Researcher: The target is a bacterial BrnT family toxin: MPLYFFHWTEDIIEHLTLNGVSPDDFETVVMDEASEVTTSRSTGRPVRIGFTDDGRLLLCVFDWIDDQETEIEPRTAYEIHA

The starting antibody Fv is: VH: QVQLQESGPGLVKPSETLSLTCTVSGFSIYSDNYHWVRQAPGKGLEWLGVIYLTGRAYYNTPFTSRLTISVDTSKNQFSLKLSSVTAADTAVYYCARLKSASDAHWGQGTLVTVSS VL: EIVLTQSPDFQSVTPKEKVTITCRASQSVNNNLHWYQQKPDQSPKLLIKHASTLLSGIPSRFSGSGSGTDFTLTINSLEAEDAATYYCQQTNSFPLTFGQGTKLEIK

Modelled complex:
Amino acid sequence: MPLYFFHWTEDIIEHLTLNGVSPDDFETVVMDEASEVTTSRSTGRPVRIGFTDDGRLLLCVFDWIDDQETEIEPRTAYEIHA
Amino acid sequence: QVQLQESGPGLVKPSETLSLTCTVSGFSIYSDNYHWVRQAPGKGLEWLGVIYLTGRAYYNTPFTSRLTISVDTSKNQFSLKLSSVTAADTAVYYCARLKSASDAHWGQGTLVTVSS
Amino acid sequence: EIVLTQSPDFQSVTPKEKVTITCRASQSVNNNLHWYQQKPDQSPKLLIKHASTLLSGIPSRFSGSGSGTDFTLTINSLEAEDAATYYCQQTNSFPLTFGQGTKLEIK
Repeated sequence: MPLYFFHWTEDIIEHLTLNGVSPDDFETVVMDEASEVTTSRSTGRPVRIGFTDDGRLLLCVFDWIDDQETEIEPRTAYEIHA
Repeated sequence: QVQLQESGPGLVKPSETLSLTCTVSGFSIYSDNYHWVRQAPGKGLEWLGVIYLTGRAYYNTPFTSRLTISVDTSKNQFSLKLSSVTAADTAVYYCARLKSASDAHWGQGTLVTVSS
Repeated sequence: EIVLTQSPDFQSVTPKEKVTITCRASQSVNNNLHWYQQKPDQSPKLLIKHASTLLSGIPSRFSGSGSGTDFTLTINSLEAEDAATYYCQQTNSFPLTFGQGTKLEIK
């Protein structure tokens, strides 16, 4: 797991908060090696699917903002039910 | 511009807890991560751990049982506590932001000596 | 843990000559390898990030190359001010690790 940098903006934090997702929840899922790696069908954006510390299953969507794929701009996240 | 400064006692007795604070000017609304790195006299650099502004921390393996890194965003500070110290923990301790989109910033370092 | 092994440990170099320092990783670090310069009694200073990207304000005589496991820092025409210890660092996997360092001195 590389060292990642998360680029949060107030608008994105507010958006995730409306979905019940904190920045810590998002970072936990994205940095967990057990999380599923996939892409969004609608946007092609990177996606990580995994569990928060309190056991919720989240789908986390972001952009890479660098060619090295170490700088992450969060876009959306929400709980899903398998 | 981000600037970092370490502070804390320069002398710590064996078996006690080493406690340092890094004061950061210009805290960003973006999540950054902040590191502690140490360097024993005449030796190389040793990474201790990193903390994210959310409070999540990752530690170097030998330190997982005795190292705690914490952050207080209201004070623009992050801290290191290293318990049960010995002479082997004598080092210059640096706080740093090791990587962002464009730069890395290091404090000037503070020498901590572990001695009776 | 990824071990970074630098070569040489020490080098005495004549000014204006080319200097090459290598860093070898025990596992691939892709391009998540960075180079630092540290002068006596100073904090480390980042020179090169992601194997080859020179930071702003760093003289162009410094360059980096490599990917995966084999990396090189080059100083093309050494200056007296370049006498320092140089460290590679990987950020590809926790724990983050540094090489043991390469000390450069001027002849």

Where does it sit on the toxin?

Modeller: It covers the target's N-terminal loop around L3 and Y4, the strand carrying F5 and F6, and a helix bearing D24, E27, T28 and M31. Target D53 and the stretch from Q68 to E71 also contribute, so the site mixes hydrophobic and acidic surfaces. Numbering runs sequentially along each chain, not by an antibody scheme. All structures are models, and every effect on binding is an estimate that no experiment has checked.

Researcher: What does heavy-chain H35N, in CDR-H1, do?

Modeller: Predicted binding is reduced. The histidine rests against target L3, whereas asparagine makes no lasting contact. The smaller side chain probably leaves that leucine less well enclosed.

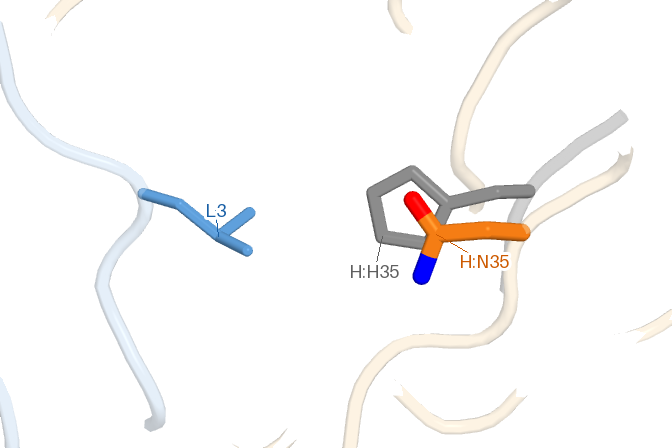
Heavy-chain H35N beside target L3, with the old side chain gray, the new one orange and target residues blue. These views use one predicted model apiece and draw its polar contacts as dashes; the description keeps to bonds found in a majority of the models.

Researcher: What about heavy-chain Y30Q and Y52R with light-chain L96E?

Modeller: That design ranks far lower than the incumbent, which is still the starting Fv. Heavy-chain Y30Q loses its contact with target W8. In CDR-H2, Y52R gains a salt bridge to target E27 but gives up packing against F6 and M31 and a hydrogen bond to the Y4 backbone. Light-chain L96E replaces hydrophobic packing on target L3 with a charged group that only grazes it, and neighboring contacts rearrange. Lost nonpolar packing is a plausible cause, though no single mutation can be blamed.

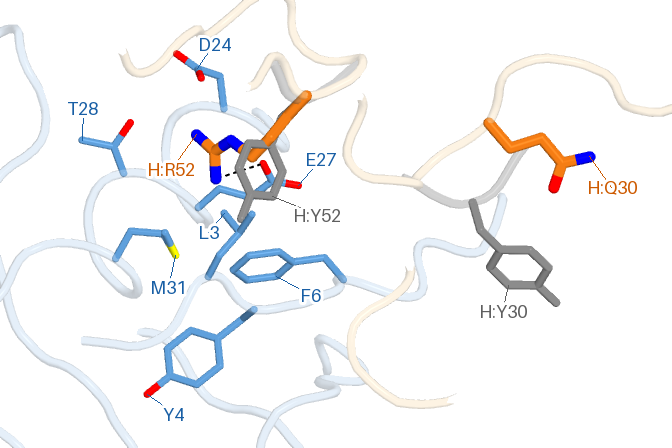
Heavy-chain Y52R and Y30Q, with target residues including Y4, F6, E27 and M31.

Researcher: And heavy-chain N33S with light-chain T91V and S93R?

Modeller: It is predicted to bind much worse. Heavy-chain N33 hydrogen-bonds to the target Y4 backbone and lies against F5, while serine merely brushes F5. In CDR-L3, T91V loses a backbone-to-backbone hydrogen bond with target L3 and most of its packing there. S93R gains closer contact with target M1 and a salt bridge to E33, but heavy-chain Y52 comes away from target F6. The peripheral gains apparently cannot offset the central losses.

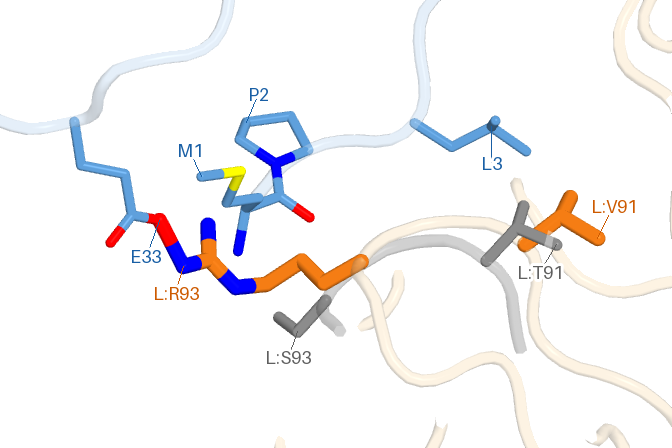
Light-chain S93R and T91V with target M1, P2, L3 and E33.

Researcher: How does heavy-chain R56T, in CDR-H2, fare?

Modeller: Predicted binding is greatly reduced. The arginine forms salt bridges with target D24 and D53, and both packs against and hydrogen-bonds to T28. Threonine has neither the charge nor the reach, which likely explains the drop. The new complex is too uncertain to assign contacts.

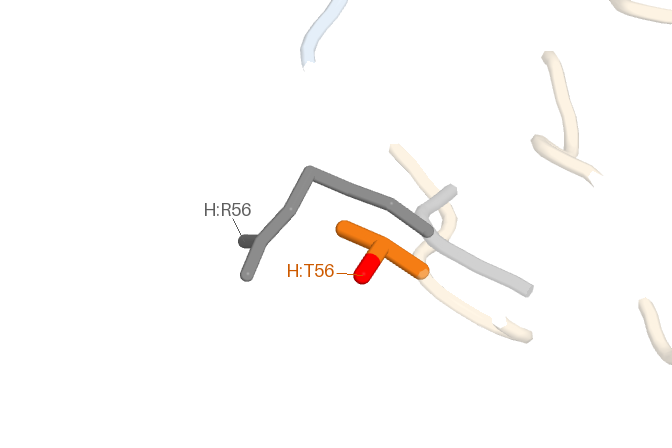
Heavy-chain R56T, with the old binder overlaid on the new pose and no target residue near enough to draw.

Researcher: What happens with heavy-chain Y52V alone?

Modeller: It ranks far lower, and no reliable binding arrangement emerges. Tyrosine combines a broad ring for target F6 and M31 with a hydroxyl that can bond to the Y4 backbone. Valine offers neither, suggesting that being hydrophobic is not enough here.

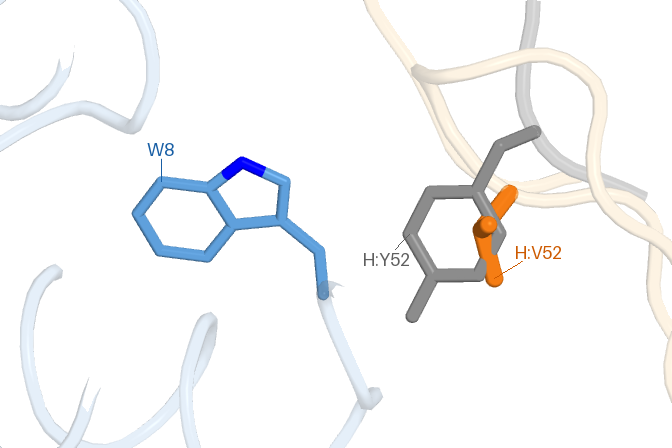
Heavy-chain Y52V with target W8, the old binder overlaid on the new pose.

Researcher: And heavy-chain Y30N and Y52W with light-chain N32S?

Modeller: This is predicted to bind much worse, with its placement uncertain. Tryptophan is aromatic but bulkier than tyrosine and lacks its hydroxyl, so it may fit poorly beside target Y4 and F6. However, heavy-chain Y30N also removes the ring that meets target W8, and light-chain N32S alters a faint contact with target P2 and T70, so the effects cannot be separated.

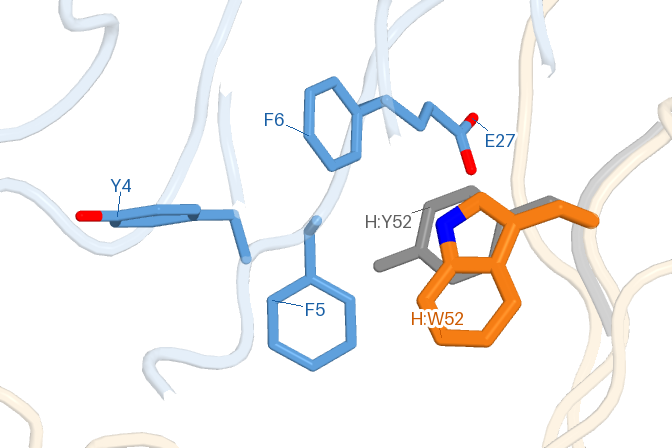
Heavy-chain Y52W with target Y4, F5, F6 and E27, the old binder overlaid on the new pose.

Researcher: What does heavy-chain R56Y give?

Modeller: A large reduction in predicted binding, with no dependable pose. Tyrosine is large and can hydrogen-bond, but being neutral it cannot replace arginine's salt bridges to target D24 and D53.

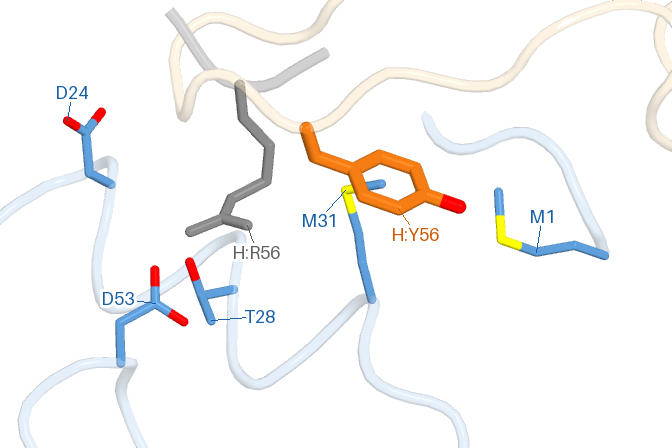
Heavy-chain R56Y with target M1, D24, T28, M31 and D53.

Researcher: How about heavy-chain N33Y and T54I with light-chain N92Q?

Modeller: The design ranks far below the incumbent, and its contacts cannot be trusted. Heavy-chain T54 originally sits against target P23 and D24 and hydrogen-bonds to E27, and isoleucine has no hydroxyl for that role. Heavy-chain N33Y may crowd target Y4 and F5, while light-chain N92 only skims target M1 and P2 to begin with. Any of these mutations could contribute.

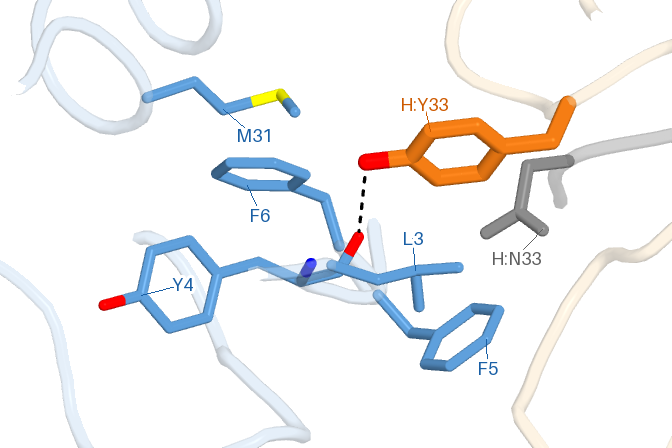
Heavy-chain N33Y with target L3, Y4, F5, F6 and M31.

Researcher: And heavy-chain R56N?

Modeller: Predicted binding is sharply reduced, and the docking is unresolved. Asparagine is polar, but probably too short, as well as uncharged, to link target D24, T28 and D53 as arginine does.

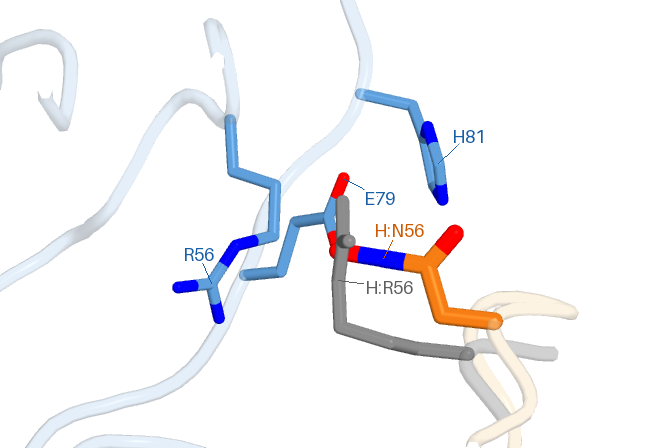
Heavy-chain R56N with the target's own R56, E79 and H81, the old binder overlaid on the new pose.

Researcher: What about heavy-chain R56E?

Modeller: It is predicted to impair binding severely. Again there is no trustworthy pose, but in the original arrangement glutamate would face target D24 and D53, presumably turning attraction into repulsion.

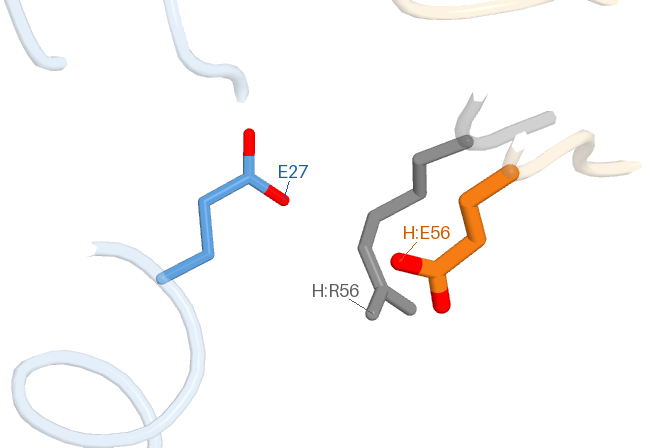
Heavy-chain R56E with target E27, the old binder overlaid on the new pose.

Researcher: And heavy-chain R56Q and K99S with light-chain N32T?

Modeller: That ranks far lower, with no settled placement. In the incumbent, heavy-chain K99 only grazes target F5, as light-chain N32 does target P2 and T70. Losing the arginine's salt bridges is the likeliest cause, given the single mutations there, although this design does not isolate it.

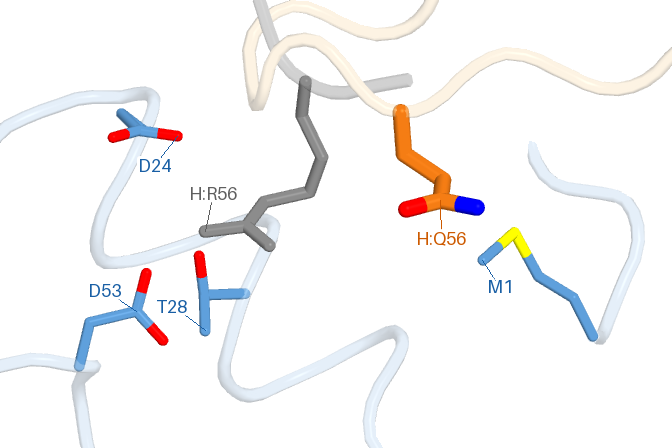
Heavy-chain R56Q with target M1, D24, T28 and D53.

Researcher: What comes of heavy-chain T54S and K99Q with light-chain N31L?

Modeller: The design is predicted to bind much worse. Heavy-chain T54S keeps the hydrogen bond to target E27 and the contact with D24, but loses P23 along with its methyl group. Heavy-chain K99Q lies more closely against target F5, and light-chain N31L stays marginal to target Q68. These modest shifts do not explain so large a drop.

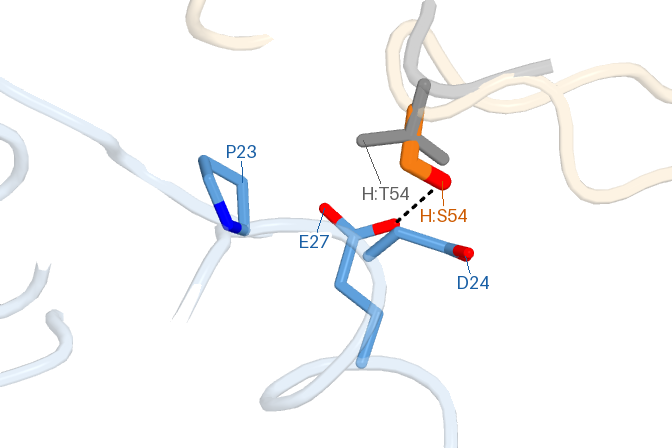
Heavy-chain T54S with target P23, D24 and E27.

Researcher: How about heavy-chain S31Y and N33V with light-chain N32Y?

Modeller: Predicted binding is reduced. The new light-chain tyrosine, in CDR-L1, packs against target P2 and T70 and hydrogen-bonds to the Q68 backbone. On the heavy chain, S31Y loosens the contact with target W8, N33V keeps target F5 but loses the Y4 backbone bond, and H35 parts from target L3. The CDR-H1 losses may outweigh the light-chain gains.

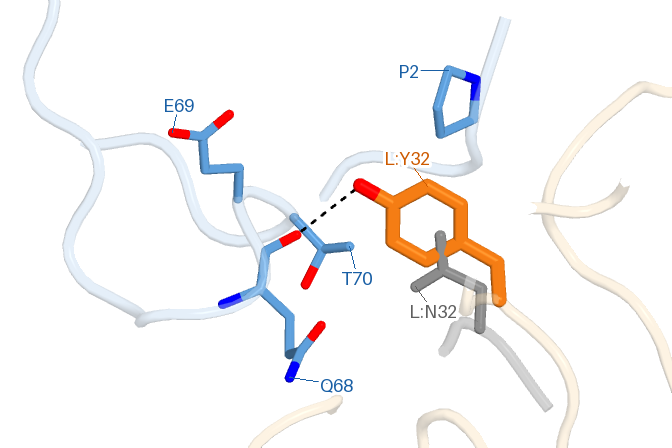
Light-chain N32Y with target P2, Q68, E69 and T70.

Researcher: What does heavy-chain N33T do alone?

Modeller: Predicted binding is improved, and this design becomes the incumbent. Threonine still packs against target F5 but drops the hydrogen bond to the Y4 backbone, so that bond appears dispensable. The contacts alone do not explain the gain. A compact, branched side chain may suit F5: valine also holds that contact while serine hardly does, though both appear only alongside other mutations in lower-ranking designs.

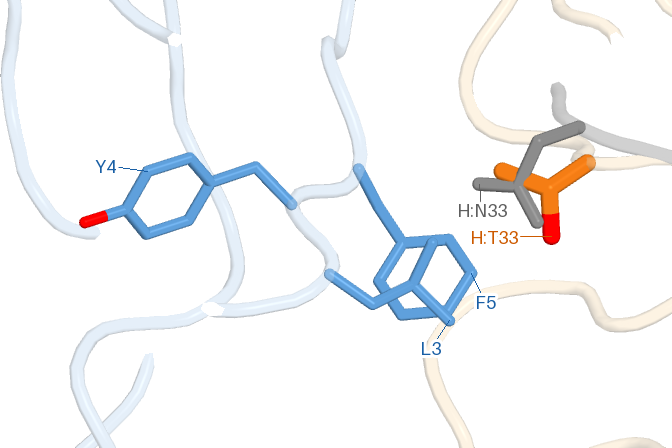
Heavy-chain N33T with target L3, Y4 and F5.

Researcher: With that carried forward, what about heavy-chain S100D, in CDR-H3?

Modeller: Predicted binding is essentially unchanged, so the incumbent keeps serine. Serine lightly touches target F5 and E71, while aspartate presses against E71 and brings like charges together. Added packing and repulsion may roughly cancel.

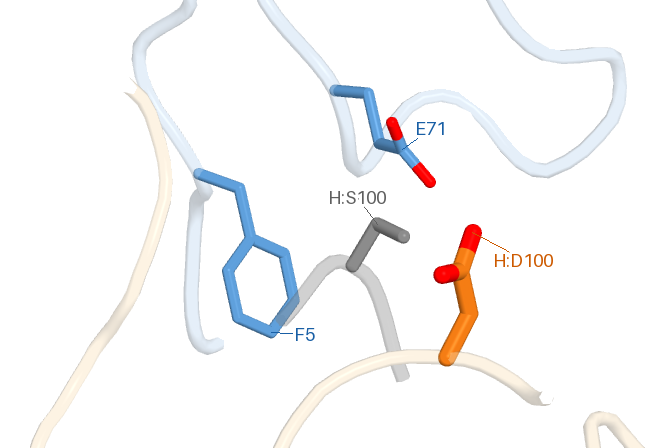
Heavy-chain S100D with target F5 and E71.

Researcher: And heavy-chain Y34F and K99R with light-chain N32Y?

Modeller: This design ranks higher and becomes the incumbent. Light-chain Y32 turns a glancing contact into packing on target P2 and hydrogen bonds to the Q68 and E69 backbone. Heavy-chain position 34 has no steady contact before or after, and R99 only brushes target F5, H7 and E71. Elsewhere, light-chain H50 gains a hydrogen bond to target T70, heavy-chain T54 adds packing on target E27, and heavy-chain Y52 exchanges target M31 for L3. The tyrosine's reach is an appealing explanation, but it is never tested alone and also occurs in a design that ranks lower.

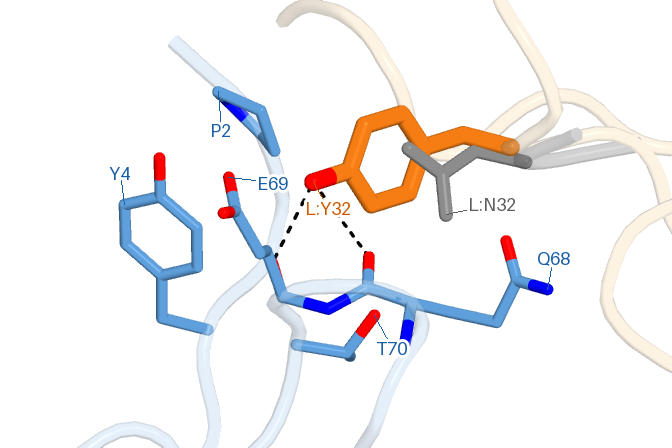
Light-chain N32Y with target P2, Y4, Q68, E69 and T70.

Researcher: Which design is best overall?

Modeller: The one carrying heavy-chain N33T, Y34F and K99R with light-chain N32Y. It is predicted to bind far better than the starting Fv, and its interface is modelled with confidence.

Its sequence is: VH: QVQLQESGPGLVKPSETLSLTCTVSGFSIYSDTFHWVRQAPGKGLEWLGVIYLTGRAYYNTPFTSRLTISVDTSKNQFSLKLSSVTAADTAVYYCARLRSASDAHWGQGTLVTVSS VL: EIVLTQSPDFQSVTPKEKVTITCRASQSVNNYLHWYQQKPDQSPKLLIKHASTLLSGIPSRFSGSGSGTDFTLTINSLEAEDAATYYCQQTNSFPLTFGQGTKLEIK

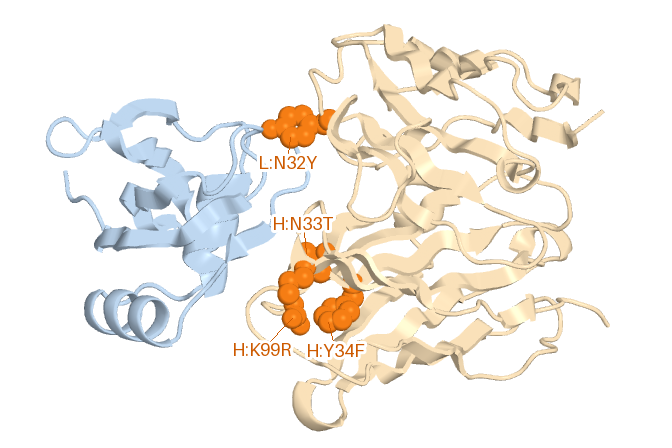
The whole final complex, with the target pale blue, the binder pale orange and side chains that differ from the start as orange spheres.

Researcher: So what does this target want from a binder?

Modeller: The predictions most clearly favor keeping CDR-H2's anchors. Heavy-chain R56 supplies a long, positive side chain for target D24 and D53, and heavy-chain Y52 supplies a ring and hydroxyl for target L3, F6 and the Y4 backbone. Every design replacing either ranks far lower. Heavy-chain T54 seems suited to the target helix at P23 and E27, though that evidence comes from combined mutations.

They also favor enclosing target L3 with heavy-chain H35 and light-chain T91, F94 and L96, and placing a compact threonine at heavy-chain position 33 against target F5. The best design keeps heavy-chain Y30 on target W8 and, as part of a combination, extends light-chain Y32 to the backbone of the target's Q68 loop.

The predictions argue against neutral or negative replacements for heavy-chain R56, smaller or charged side chains around target L3, and trading central packing for a new salt bridge.